# A nanobody against a Stage 0 sporulation protein A homolog

Let me begin with an isoleucine. It sat on a helix of our target, a Stage 0 sporulation protein A homolog, and in the starting model a nanobody gathered its framework, CDR2 and CDR3 around it. Every structure I describe was predicted, and every effect on binding was computed from those structures rather than measured.

The target was: MKKRIMVVDDDKITLKMCKFILEKQDHEVVTAESGKRCLEFLREPSNPRIDCILLDIEMPLLNGFNTLSSIRQSEKLKDIPVMFLTASATQETVREAIRLGVTSYLRKPFLPKELTDKVAALLGSEA

The starting nanobody was: QVQLVESGGGLVQPGRSLRLSCAASGYTLRYYSIAWYRQAPGKQRELVASIFVDGITYYADSVKGRFTISRDNGKNTVYLQMNSLKPEDTAVYYCNVNGGGYWGQGTQVTVSS

Numbering ran sequentially along each chain, with no antibody scheme, which made our isoleucine Ile98. Beside its helix lay a target loop carrying Thr103, then a strand carrying Ser104 and Tyr105. In each round a script mutated the best design so far, which I call the reference. Mutations were always in the binder.

## CDR2 across the target's helix and strand

Round one was Phe52His, in CDR2. The phenylalanine had rested against the target's Ile98, Ser104 and Tyr105. So here was the deal with this variant: it was predicted to bind far worse. No reliable complex emerged, and the starting design remained the reference. Histidine is smaller and more polar, and probably made a poor cover for this largely hydrophobic patch.

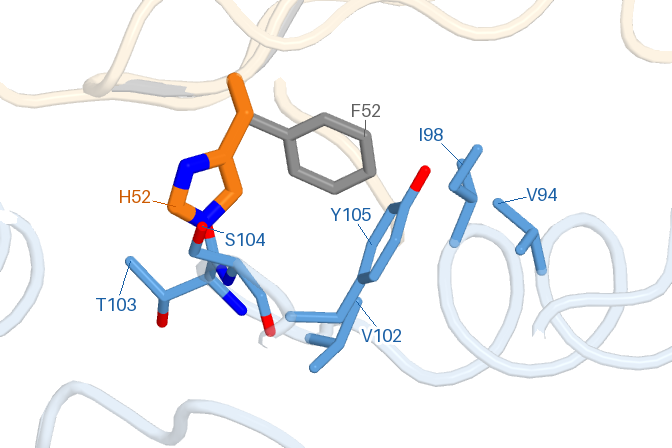
Phe52His is laid onto the reference pose, with the old side chain gray, the new one orange, and target residues including Ile98, Ser104 and Tyr105 blue. Dashes in these pictures mark polar contacts in a single prediction; the text counts only contacts that most of the models share.

Round two combined Val53Met + Ile56Leu + Tyr58Phe, all in CDR2. The valine had touched the target's Thr103, and the isoleucine its Tyr105. The tyrosine had lain along target Gln91, Val94 and Ile98, hydrogen bonding to Gln91. Together, the mutations left the predicted hold on the target tighter, and this became the reference.

The methionine reached beyond Thr103 to target Pro81 and Leu122, while the leucine stayed against Tyr105. The phenylalanine gave up the hydrogen bond, kept its neighbours and added target Arg95. Better nonpolar packing was a plausible reason, but this round could not single out any mutation.

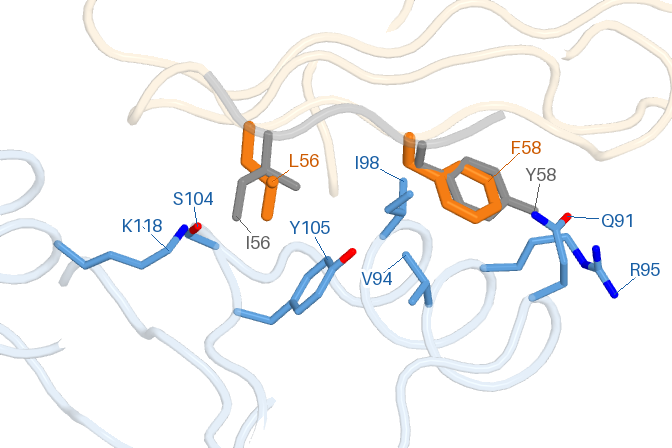
Tyr58Phe and Ile56Leu are shown with target Gln91, Val94, Arg95, Ile98 and Tyr105.

Round three tried Phe52Leu + Leu56Gly + Phe58Tyr. The binder's Phe52 had covered target Ile98 and Thr103 through Tyr105, its Leu56 had met Tyr105, and its Phe58 had lined the helix. Under this variant, the modelled interaction was strongly disfavoured. The binder could not be placed with confidence. Shrinking both side chains over Tyr105 may have removed too much packing, though the effects were not separable.

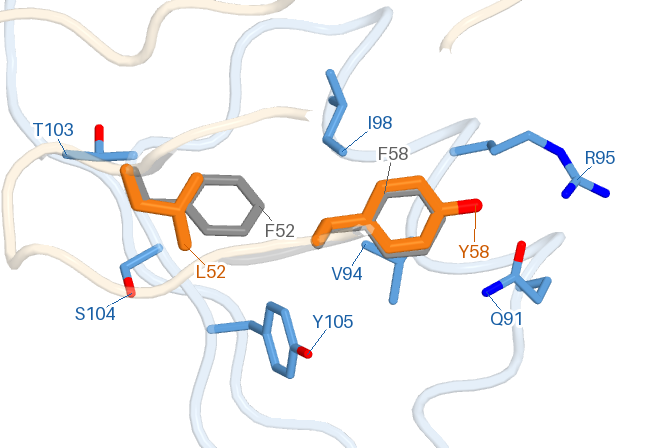
Phe52Leu and Phe58Tyr are laid onto the reference pose beside target Gln91, Val94, Ile98 and Tyr105.

Round four was Met53Val + Leu56Gly + Gly99Val. The methionine had contacted target Pro81, Thr103 and Leu122, and the leucine Tyr105. The glycine, in CDR3, had only grazed target Ile98, Arg99 and Gly101. What happened to predicted binding was that it went down.

The binder's Val53 touched target Thr103 and Ala121, and its Asp54 gained packing against target Lys118, but neither Gly56 nor Val99 held a lasting contact. Losing the leucine's grip on Tyr105 was one possible cause among several.

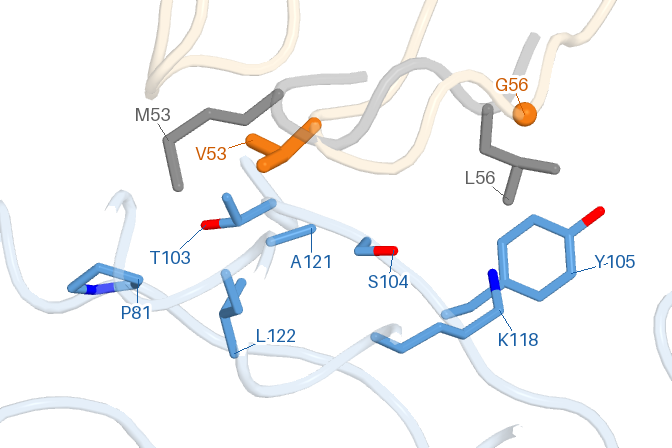
Met53Val and Leu56Gly are shown with target Pro81, Thr103, Tyr105, Ala121 and Leu122.

Round five made one mutation, Phe58Trp, where the ring had lain against target Gln91, Val94, Arg95 and Ile98. Applied to this binder, it was predicted to be highly detrimental. There was no trustworthy arrangement to inspect. Since tyrosine and phenylalanine had both fitted here, the double ring was probably too broad for the space along the helix.

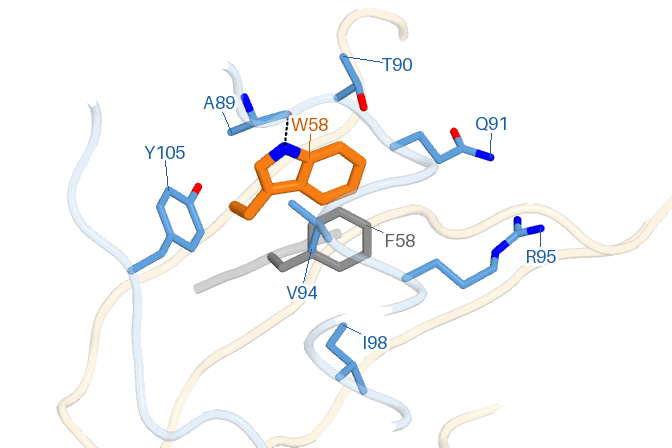
Phe58Trp is shown with target Gln91, Val94, Arg95 and Ile98.

Round six took Phe52Leu alone, replacing the ring that spanned target Ile98 and Thr103 through Tyr105. There was reason to expect much weaker binding. The model found no dependable way to seat the nanobody. Leucine is hydrophobic but not flat, and histidine is flat but polar, so the position seemed to need a broad, nonpolar face.

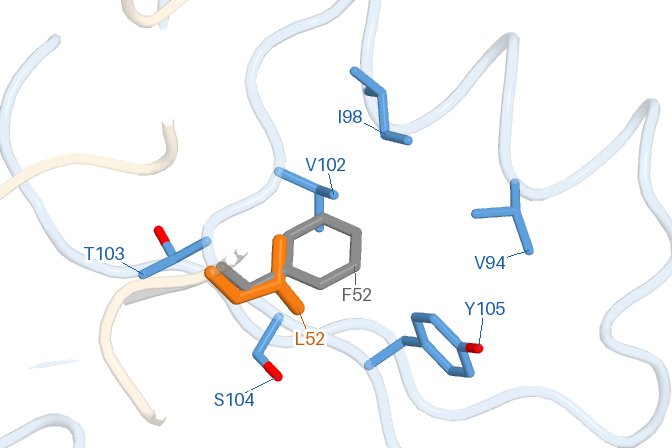
Phe52Leu is laid onto the reference pose near target Ile98, Thr103, Ser104 and Tyr105.

## Around the target's Tyr105 and Lys118

Round seven brought Leu56Phe, at the side chain that leaned on the target's Tyr105. Here the deal was that the variant bound far worse in the prediction. Its position on the target became uncertain. Aromatic rings can stack, but only with room and a suitable angle, which this spot may not have offered.

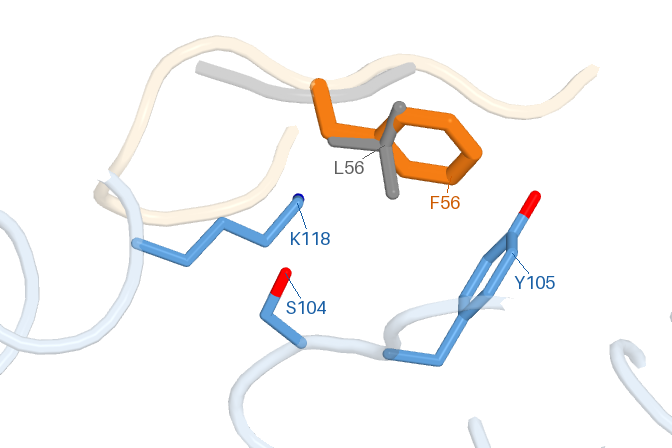
Leu56Phe is laid onto the reference pose beside target Ser104, Tyr105 and Lys118.

Round eight was Asp54His. This CDR2 aspartate had made a hydrogen bond to target Ser104 and a salt bridge with target Lys118. The mutation left the computed hold far looser than that of the reference, with no convincing complex. Histidine lacks the negative charge, so the pairing with lysine was presumably lost.

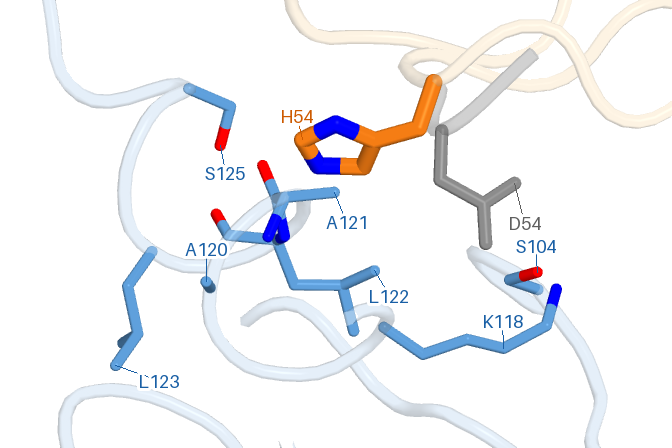
Asp54His is laid onto the reference pose near target Ser104, Lys118, Ala121 and Leu122.

Round nine tried Leu56Tyr, again replacing the leucine against target Tyr105. Under this variant, interaction was predicted to be heavily disfavoured. No clear binding geometry appeared. With or without a hydroxyl, a ring fared badly where leucine and isoleucine had fitted, which suggested a preference for a compact aliphatic side chain.

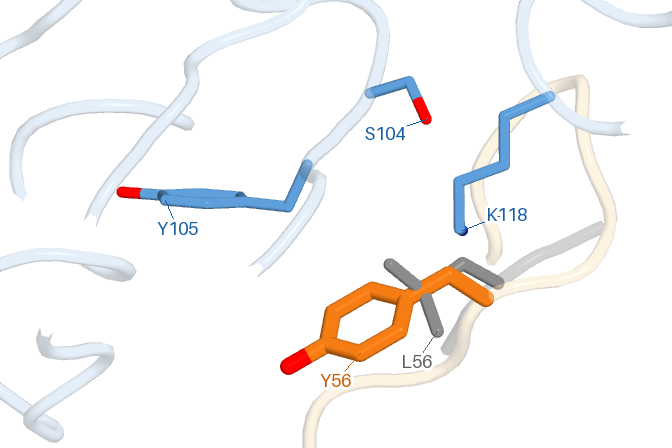
Leu56Tyr is shown with target Ser104, Tyr105 and Lys118.

Round ten made Asp54Glu, at the carboxylate linking target Ser104 and Lys118. What happened to modelled binding was that it fell steeply. The complex was too uncertain to yield contacts. Glutamate keeps the charge but adds a methylene, so I inferred that reach mattered too: a longer arm might not satisfy both partners at once.

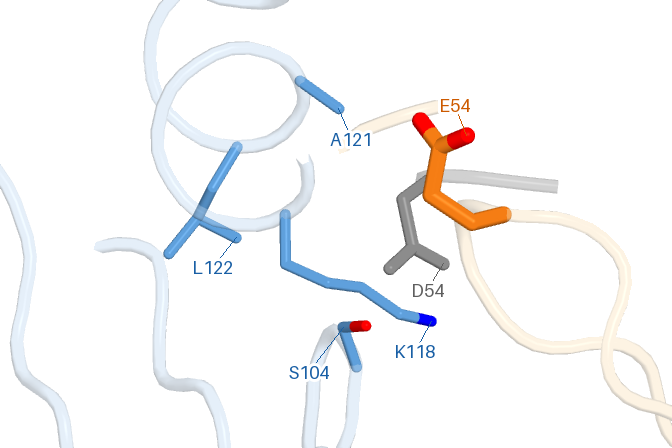
Asp54Glu is shown with target Ser104, Lys118, Ala121 and Leu122.

## CDR1 and CDR2 near the target's Thr103

Round eleven combined Ser33Ile + Leu56Phe + Phe58Trp. The serine, in CDR1, had hydrogen bonded to the backbone of target Thr103, while the leucine had met Tyr105 and the phenylalanine the Ile98 helix. Applied together, these were predicted to be very detrimental to binding. The nanobody had no reliable placement. Both aromatic mutations had already done badly alone, so this said little about the serine.

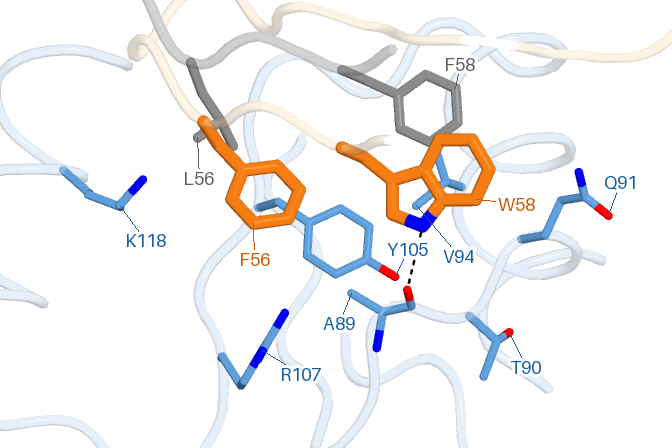
Phe58Trp and Leu56Phe are shown with target Gln91, Val94, Tyr105 and Arg107.

Round twelve applied Met53Val alone to the reference, still the design from round two. The methionine had touched target Pro81, Thr103 and Leu122. There was reason to expect stronger binding, and this became the new reference.

Valine kept only Thr103, so the contacts did not explain the gain, though a short, branched side chain may lose less freedom on binding. This reversal also pointed to Ile56Leu + Tyr58Phe as the useful part of round two, and to Leu56Gly, Gly99Val or both as the trouble in round four.

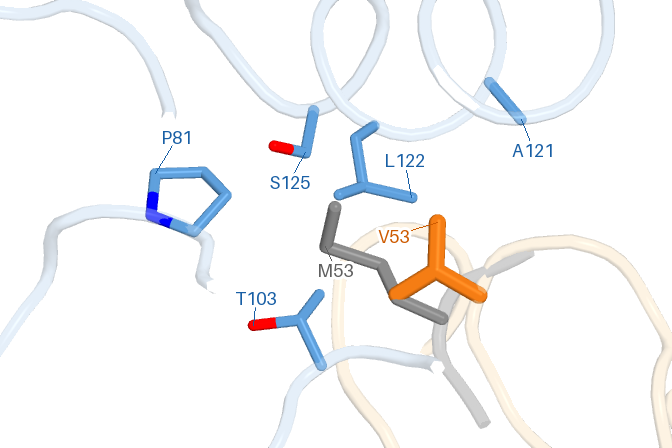
Met53Val is shown with target Pro81, Thr103 and Leu122.

Round thirteen put Phe52Leu into this new background, where the ring had contacted target Ile98 and Val102 through Tyr105. So here was the deal this time: far worse predicted binding. Once more, no credible complex formed. The apparent need for the ring held whether its neighbour was methionine or valine.

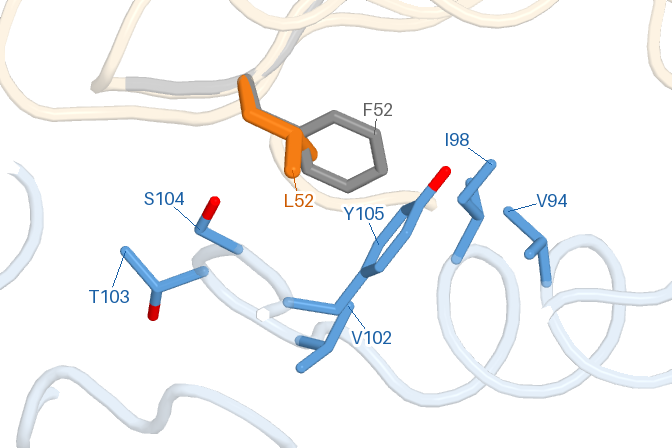
Phe52Leu is laid onto the reference pose near target Ile98, Val102, Thr103, Ser104 and Tyr105.

## CDR3, CDR1 and the target's backbone

Round fourteen was Gly101Ala in the binder's CDR3, at a glycine that had made no lasting contact with the target. It left the predicted hold far tighter, and the variant became the reference.

The alanine made no lasting contact either, but things shifted elsewhere. The binder's Val53 now touched target Ser125, its Asn98 met target Ile98, and its framework Asp61 gained a backbone hydrogen bond to target Gln91. Its Ser33 lost a hydrogen bond to the backbone of target Val102. Alanine restricts a backbone more than glycine does, so it may have steadied CDR3 and helped indirectly.

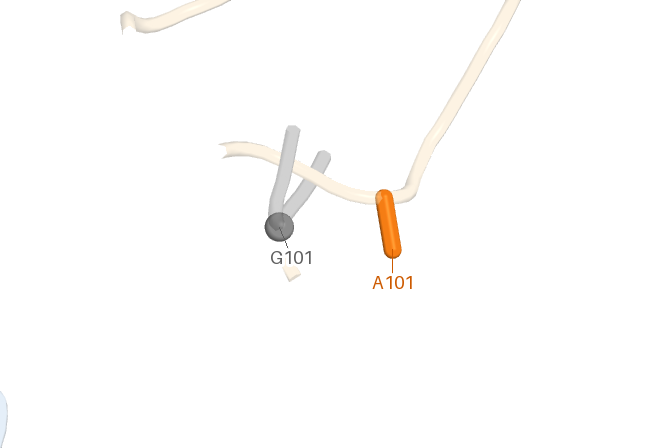
The binder's Gly101Ala is shown, with no target residue close enough to be drawn.

Round fifteen tried Gly99Val nearby. In the reference, this glycine's backbone had hydrogen bonded to the backbone of target Ile98. Under the variant, the computed interaction was strongly disfavoured. The valine lay against target Arg72 instead, and the binder's Tyr31 and Val53 both lost target Ser125. The added bulk probably prevented a close approach and displaced the nanobody.

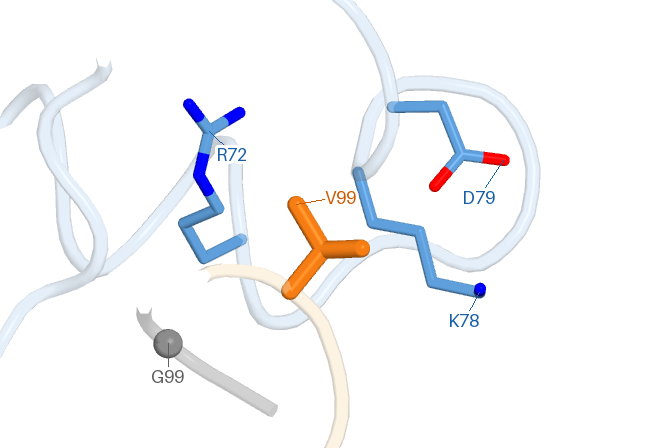
Gly99Val is shown with the old binder laid onto the new pose, beside target Arg72, Lys78 and Asp79.

Round sixteen made Gly99Tyr, at that same backbone link to target Ile98. What happened to expected binding was that it dropped sharply. The prediction settled on no dependable arrangement. A large ring likely had nowhere to go where the two main chains came together.

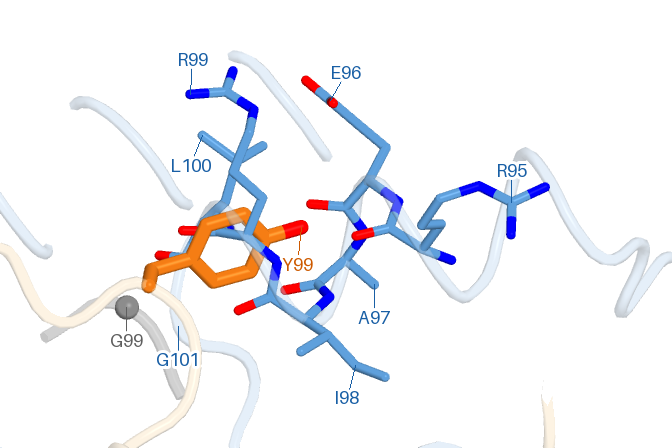
Gly99Tyr is laid onto the reference pose beside target Arg95, Ile98, Arg99 and Gly101.

Round seventeen turned to CDR1 with Ser33Asp. The serine had hydrogen bonded to the backbone of target Thr103. Applied to the reference, the mutation was predicted to be severely detrimental. No contacts could be read with confidence. Aspartate normally cannot donate a hydrogen bond as a hydroxyl can, and its charge may have sat badly near backbone carbonyls.

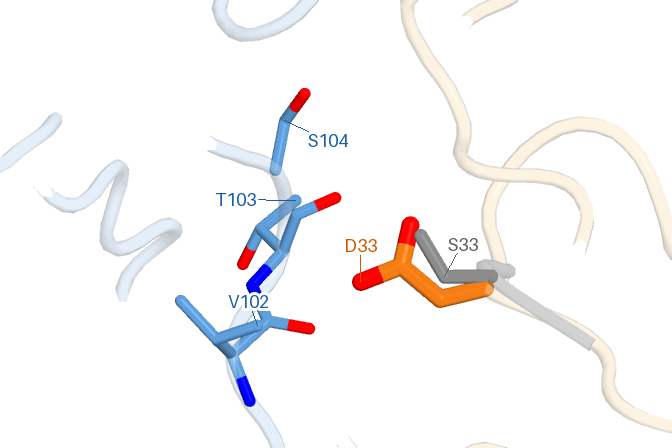
Ser33Asp is laid onto the reference pose beside target Val102, Thr103 and Ser104.

Round eighteen was Gly99Ala, adding a methyl group to the glycine that bonded with target Ile98. There was reason to expect that it made binding much weaker. The alanine merely brushed target Arg99, Leu100 and Gly101, and the bond to Ile98 was gone. The binder's Ser33 switched its hydrogen bond from the backbone of target Thr103 to that of Val102, while its Tyr31 and Val53 lost Ser125. Alongside valine and tyrosine, this suggested either no room for a side chain or a backbone shape that only glycine adopts easily.

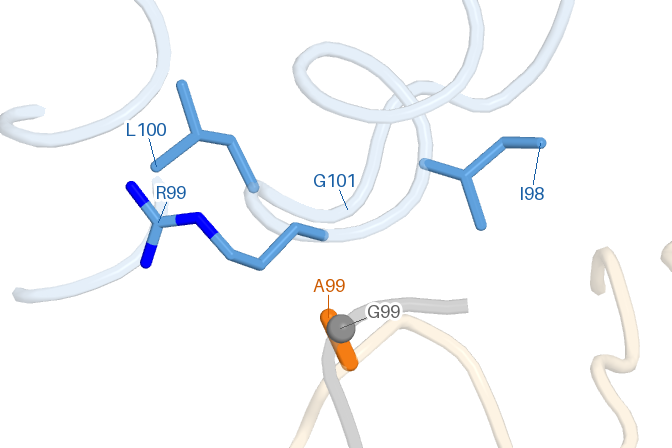
Gly99Ala is shown with target Ile98, Arg99, Leu100 and Gly101.

## The whole interface

The best design was the one from round fourteen, carrying Ile56Leu + Tyr58Phe + Gly101Ala. It was predicted to bind far better than the start, through a confidently modelled interface.

Its sequence was: QVQLVESGGGLVQPGRSLRLSCAASGYTLRYYSIAWYRQAPGKQRELVASIFVDGLTFYADSVKGRFTISRDNGKNTVYLQMNSLKPEDTAVYYCNVNGGAYWGQGTQVTVSS

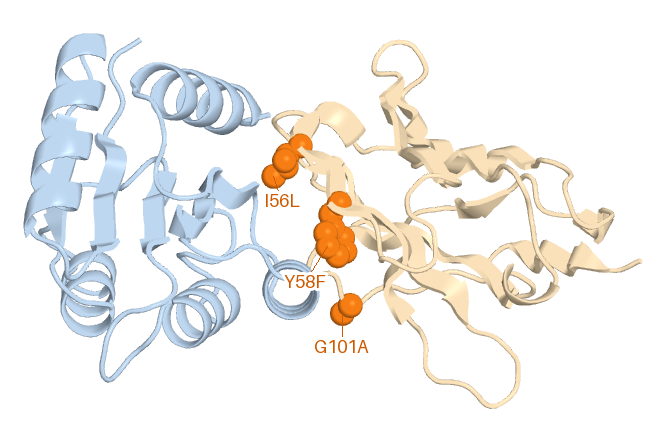
The final complex is shown with the target pale blue, the binder pale orange, and the side chains from Ile56Leu + Tyr58Phe + Gly101Ala as orange spheres.

So what did this target want? The predictions favoured a largely nonpolar cover over its Ile98 and Tyr105: phenylalanine at binder position 52, a single aromatic ring at 58 and an aliphatic side chain at 56, with Phe58 and Leu56 the best pair tried. The binder's Leu47, Ser50 and Asn98 also met Ile98, and its Tyr59 and Asp61 held target Gln91, though none of these was varied.

Around that core, the predictions favoured short polar side chains on the binder: Asp54 for target Ser104 and Lys118, and Ser33 for the backbone of Thr103. They preferred valine to methionine at 53. In CDR3, they favoured glycine at 99, where the backbones met, and alanine at 101, away from the target. The things to avoid, by these predictions, were leucine or histidine at 52, rings at 56, tryptophan at 58, glutamate or histidine at 54, aspartate at 33, and even a small side chain at 99.